# Substitutions in a minibinder against an Elizabethkingia DUF3127 protein

The target is a DUF3127 domain-containing protein from Elizabethkingia, possibly a single domain of it. Its binding site consists mostly of strands and loops, with aromatic side chains scattered among polar and charged ones.

Target sequence: MELRGILLNKSEVKTFESGFSIQEFYLDCKRFNPNTGEPIENVLKFQTSRSVVLDTLSGLSKGQNVIVSFNPQGRVYDKKDGTGKGHAQNLDAWKIEIIQNNNTSGDHVGIDEDPDLPF

Starting binder, a helical design of 81 residues: SISERRLEEIMEDFYEGMNPPEVMDRFYRVAKRNGIFDREVERLMKTAERLMEEPNVSFAAIEKLMEELMALLKRKLREQQ

Predicted structure:
């Protein structure tokens, strides 16, 4: 799957003793209703352990426009305490493409408030 | 054993949605701490790493490798007894 979005934030890279690394990031994937022009809010969290994506993220700054390629991953599981079912979901990013903007970045800066994010 | 129970707990965490790289790290730490990290374990972990780099990896493929790694580590722990 592919989505276009604007980078809102990225976590610190977590590197494990084994040498594996994980990083999370939020994209603003806001769309607009084609009939009304009203925004359709869509802030998505992605995660990755893929070396090529980690490298791209290392040079990526808040406000940059990207295309993310990803796999949605979801599971239903039995809770350890026996109280029923849980659900786990993530968006596993395997590629990020930076969209080159030929205009100044000022056209859209400051029109929307940044959402409050866990990081 | 305590270490075998730890391996089973790690696998339960995987099924509860723990990120595969973190699961791999927890298996790695059990292997290192128990002196059972060898070329066979390393090869299987490298296979899992390569799989997790692929664009369209299935959960079933990752699950299979995690189960294989747990089984391998359990066998090596039993061989130390």

All structures and binding outcomes here are computational predictions, and none has been measured.

Initially, the binder's helix 1 meets target Tyr77 and Lys80, and helix 2 lies along the target stretch from Phe16 to Ile22. Helix 3 and the following loop reach target Phe20, Arg50, Ser51, Asn71 and Trp94, while helix 4 touches target Arg75. Each mutant is made from, and compared with, the current lead, which at first is the starting design.

## D13N, R29L, E49F and V57T

This mutant is a poorer predicted binder. In the binder, Asp13 of helix 1 forms a salt bridge with target Lys80, and Arg29 of helix 2 forms one with target Glu17. Their uncharged replacements cannot, which may explain the decline. Binder Phe49 still rests on target Phe20, but loop residue Thr57 finds no steady partner, and binder Glu16 loses its hydrogen bond to the target backbone.

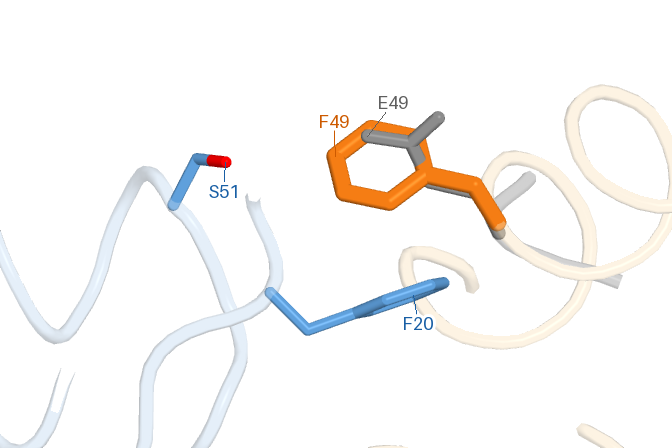
E49F beside target Phe20 and Ser51, with the old side chain gray, the new one orange and target residues blue. Dashes in these pictures mark polar contacts in a single prediction; the discussion ignores those that don't recur across predictions.

## E22M, D25E, Y28W and P55I

Computed binding goes down sharply. In the current lead, helix 2 residues Glu22, Asp25 and Tyr28 cover target Phe16, Glu17 and Ser18, while the binder's loop residue Pro55 sits against target Trp94. The mutant cannot be placed reliably on the target, so there are no new contacts to show which substitution is responsible.

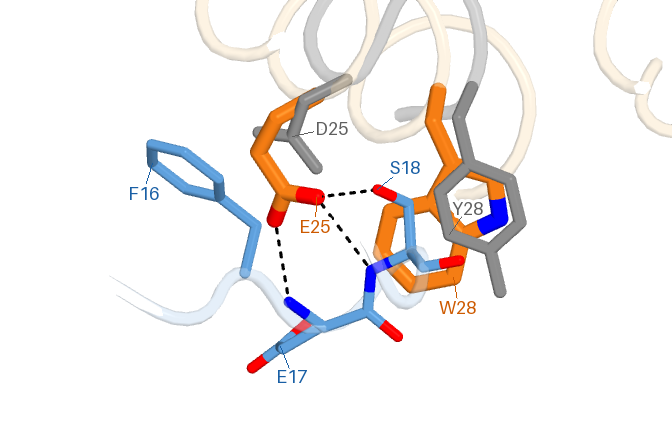
D25E and Y28W with target Phe16, Glu17 and Ser18.

## E16Q, Y28L, E49D and F59I

Together these substitutions are predicted to be strongly deleterious. They alter a contact on every binder helix: Glu16 with target Tyr77 and Lys80, Tyr28 with target Glu17 and Ser18, Glu49 with target Phe20, and Phe59 with target Arg75. Smaller side chains may leave gaps, although the resulting complex is too uncertain to tell.

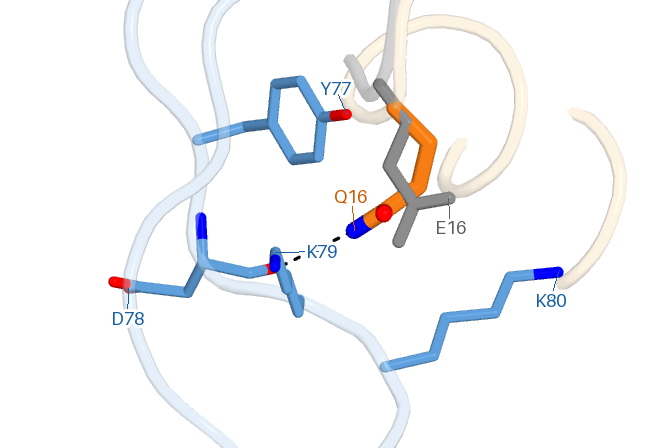
E16Q near target Tyr77 and Lys80.

## E12D, N19Y, R29W and P55Y

The modelled interface deteriorates greatly, leaving no dependable binding orientation. Binder Glu12 only grazes target Lys80 in the current lead, but the binder's loop residue Asn19 lies against target Ile22 and hydrogen-bonds to Gln47. Bulky rings at binder positions 19 and 55 could crowd the interface, and Trp29 cannot supply arginine's charge.

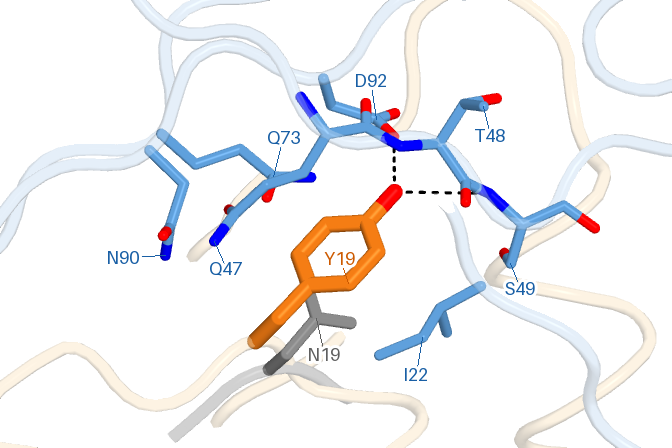
N19Y among target residues including Ile22, Gln47 and Gln73.

## Y15K, E16K, P55I and F59Y

Predicted binding is greatly reduced, and the mutant's placement is unreliable. The new lysines on helix 1 replace residues facing target Arg75, Tyr77 and Lys80, while binder Tyr59 adds a hydroxyl. Binder Pro55 is also lost again. Proline restricts backbone shape, so it may position the loop for its backbone hydrogen bond to target Asn71.

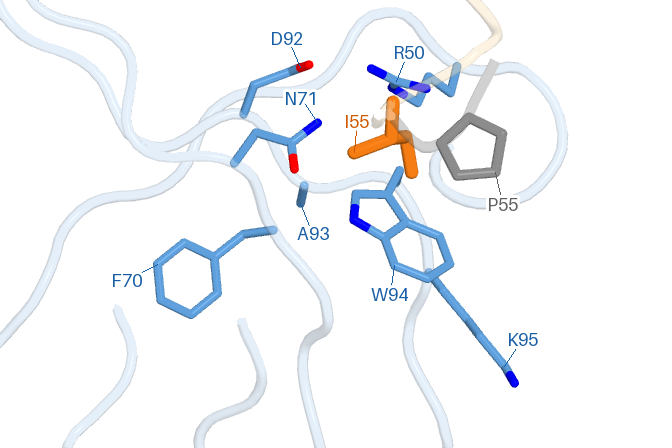
P55I laid onto the earlier design's pose, near target Arg50, Asn71 and Trp94.

## Y15Q and M45L

This pair is predicted to be roughly neutral. On helix 1, Gln15 trades tyrosine's faint contacts with target Arg75 and Tyr77 for a hydrogen bond from its own backbone to Arg75. On helix 3, Leu45 brushes target Phe20 much as methionine does. Both positions seem peripheral here, and neither substitution is kept.

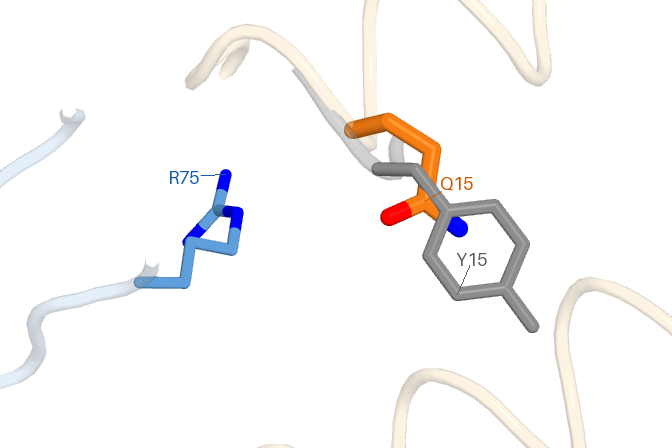
Y15Q beside target Arg75.

## E22D, E53K, P55V and F59M

The result is a far poorer predicted binder, with no trustworthy arrangement on the target. Binder Glu53, at the end of helix 3, normally lies against target Arg50 and hydrogen-bonds to Ser51. Lysine would bring a positive charge beside that arginine, but the other substitutions also alter residues touching target Phe16, Trp94 and Arg75.

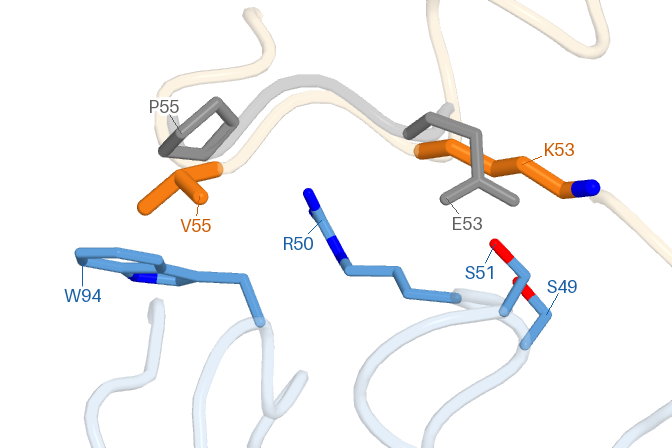
E53K and P55V laid onto the earlier design's pose, with target Arg50, Ser51 and Trp94.

## Y15F, E22A, Y28H and E49I

Computed binding drops steeply, and the new contacts cannot be read with confidence. Binder Ala22 and His28 offer less surface to target Phe16, Glu17 and Ser18, so helix 2 may fit less closely. Binder Ile49 branches near the backbone and might suit target Phe20 less well than flexible glutamate.

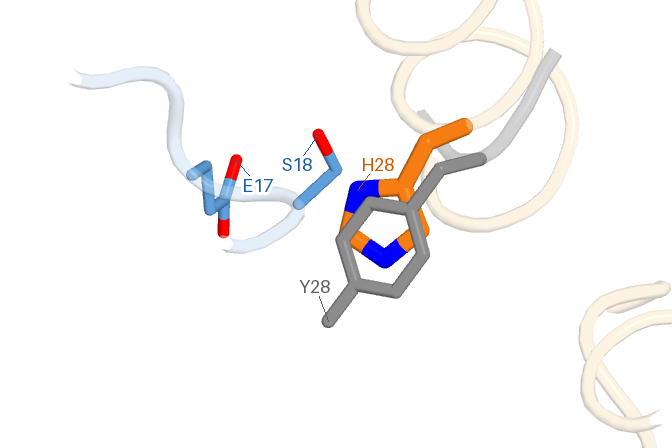
Y28H next to target Glu17 and Ser18.

## E53G and P55K

These two substitutions suffice to reduce predicted binding severely. In the current lead, the backbone of binder residues 52 to 55 hydrogen-bonds to target Arg50 and Asn71. Adding glycine and removing proline both loosen a backbone, which could disorganize this segment, though no reliable complex is available to confirm it.

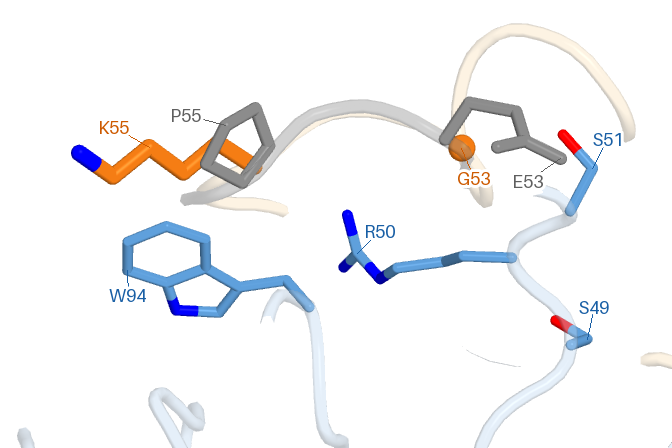
E53G and P55K with target Arg50, Ser51 and Trp94.

## D13G, E16D, E22L and R29K

Here the modelled interface deteriorates substantially. Binder Gly13 gives up the salt bridge to target Lys80, and the shorter Asp16 reaches target Tyr77 but no longer Lys80. Binder Leu22 still touches target Phe16, while Lys29 meets target Glu17 without a salt bridge. Lost polar contacts on both helices plausibly add up.

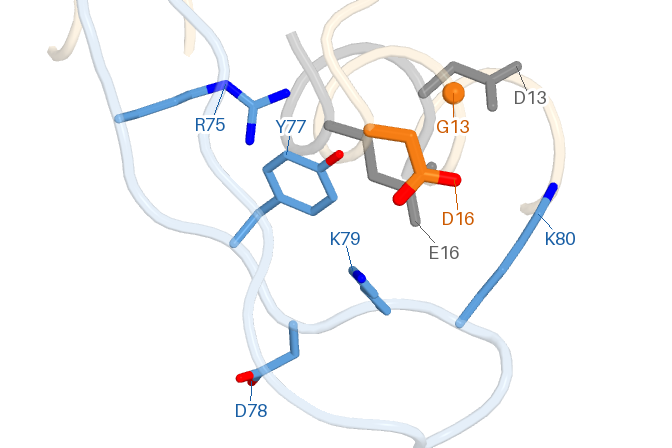
E16D and D13G near target Arg75, Tyr77 and Lys80.

## E53Q and V57N

Predicted binding is reduced. Binder Gln53 preserves the contacts with target Arg50 and Ser51 and adds a hydrogen bond to the target's Ser49 backbone, while binder Asn57 makes only glancing contacts. The contacts alone do not explain the decline; losing a negative charge beside Arg50 is one possibility.

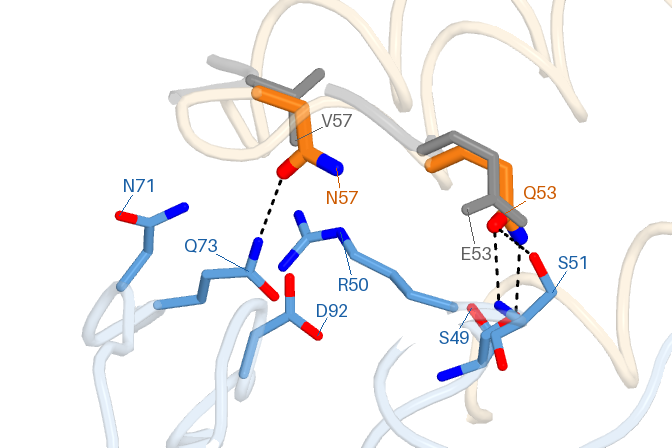
E53Q and V57N with target Ser49, Arg50, Ser51 and Asn71.

## M24L and E49V

This combination is predicted to be highly deleterious and yields no well-defined complex. Binder Met24 and Glu49 approach target Phe20 from helices 2 and 3. Long, unbranched side chains can bend around a ring, so shape may matter more here than hydrophobicity alone.

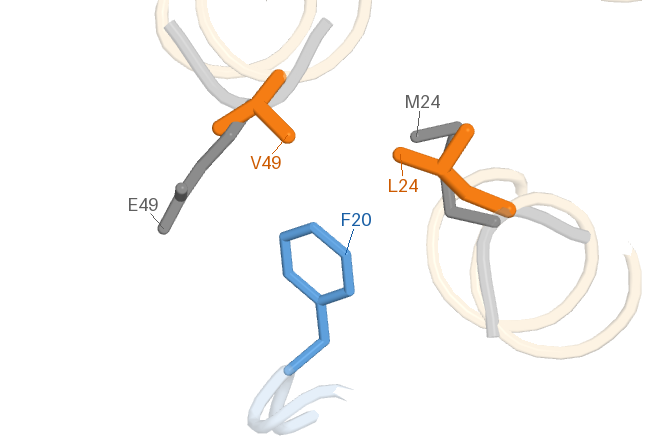
M24L and E49V around target Phe20.

## N19M, E22D, D25E and E53Q

Computed binding goes down, and the binder shifts on the target. Binder Met19 loses the hydrogen bond to target Gln47. Binder Asp22 and Glu25 leave target Phe16 for Lys14, and Gln53 moves to target Phe20 and Ser49. New contacts with target Gln73 and Arg75 apparently fail to compensate, and binder Asp13 and Glu16 both release target Lys80. The starting design remains the current lead.

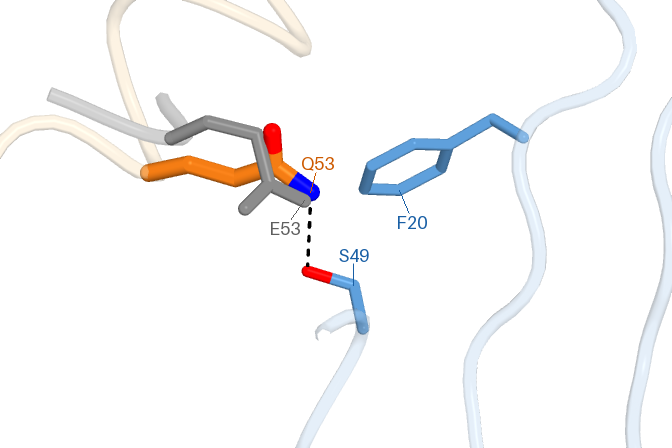
E53Q with target Phe20 and Ser49, the old binder laid onto the new pose.

## E16R, D25E, E49K and F59L

This mutant is a better predicted binder and becomes the current lead. Binder Glu25 retains aspartate's hydrogen bonds to target Glu17 and Ser18, and its longer chain now also lies against Glu17. Binder Arg16 stays against target Tyr77 and Lys80, and Lys49 against target Phe20. Binder Leu59 contacts target Gln73 instead of Arg75, which binder Phe14 now meets, while binder Pro21 gains target Phe16.

Better packing may outweigh the like charges brought together, binder Arg16 near target Lys80 and binder Glu25 near target Glu17. No single substitution can take the credit, and D25E also appears in two poorer mutants.

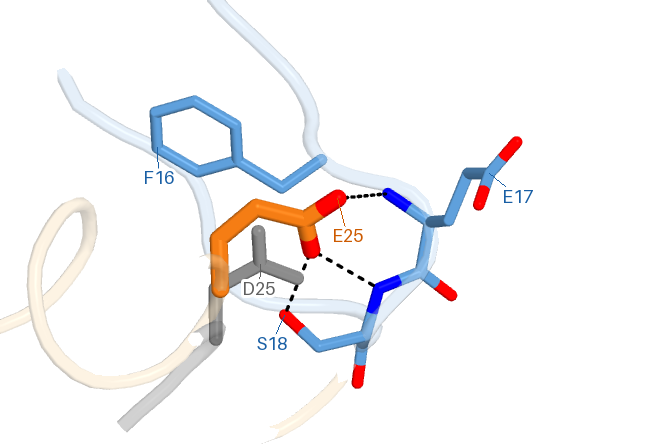
D25E beside target Phe16, Glu17 and Ser18.

## K49L and E54Y

Relative to the new lead, predicted binding is reduced, so both substitutions are dropped. Binder Leu49 still touches target Phe20, and loop residue Tyr54 keeps its backbone hydrogen bond to target Arg50. These contacts offer no clear explanation.

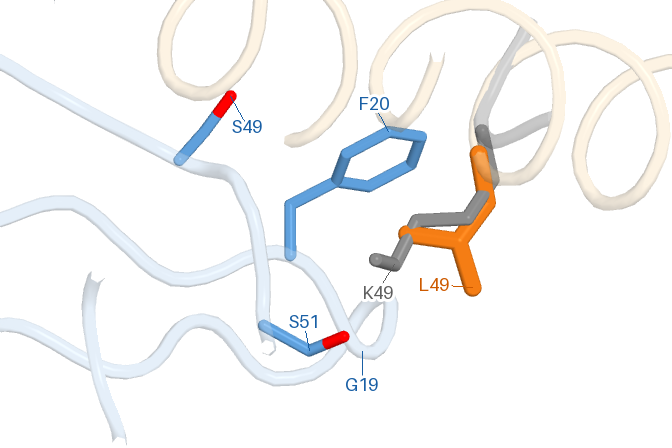
K49L near target Gly19, Phe20, Ser49 and Ser51.

## R29Q and E63D

The modelled interface improves, and both substitutions are carried forward. Binder Arg29 hardly reaches target Glu17 in the current lead, whereas Gln29 hydrogen-bonds to it and binder Lys32 adds a salt bridge. On helix 4, Asp63 turns a marginal contact with target Arg75 into a salt bridge. Binder Pro21 also exchanges target Phe20 for Ser21 and Ile22. The shorter side chains may align polar groups better, though their contributions cannot be separated.

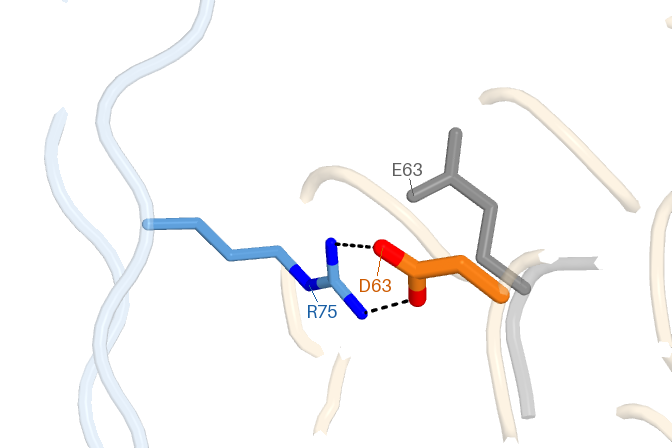
E63D beside target Arg75.

## The final design

The best design carries E16R, D25E, R29Q, E49K, F59L and E63D. It is a far better predicted binder than the start, with a confidently modelled interface.

Final sequence: SISERRLEEIMEDFYRGMNPPEVMERFYQVAKRNGIFDREVERLMKTAKRLMEEPNVSLAAIDKLMEELMALLKRKLREQQ

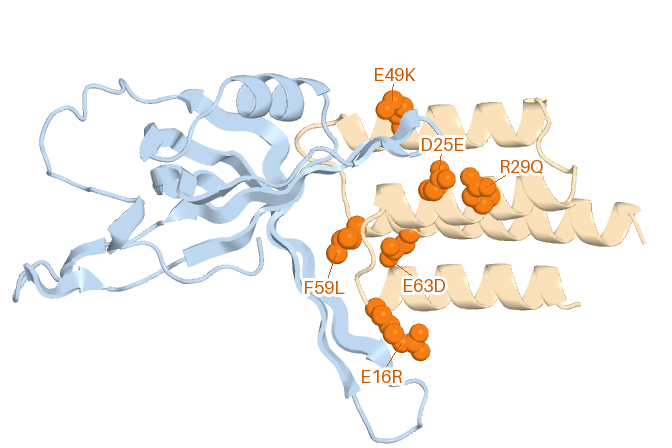
The whole final complex, with the target pale blue, the binder pale orange and side chains that differ from the start as orange spheres.

## What this target wants from a binder

Because every mutant combines substitutions, preferences at individual positions are inferences. The predictions favor keeping binder Glu53 and Pro55, in the segment that meets target Arg50, Ser51, Asn71 and Trp94. Around target Phe20, they favor long, flexible side chains, as in binder Met24, Lys49 and Met52.

Along target Phe16 to Ser18, the favored binder offers Glu22 and Tyr28 for packing, Glu25 and Gln29 for hydrogen bonds, and Lys32 for an opposite charge. Compact binder Asn19 and Pro21 fit against target Ile22. Target Arg75 receives the binder's aromatic Phe14 and Tyr15 and acidic Asp63, with Leu59 against target Gln73. Binder Arg16 stretches along target Tyr77 and Lys80, and binder Glu12 pairs with that lysine.

The predictions disfavor every tested combination that replaces binder Asp13, Asn19, Glu22, Tyr28, Glu53 or Pro55, or puts a hydrophobic residue at position 49. Overall, they favor adjusting side-chain reach while preserving the hydrogen bonds to the target's Glu17, Ser18 and Arg50, rather than adding bulky rings.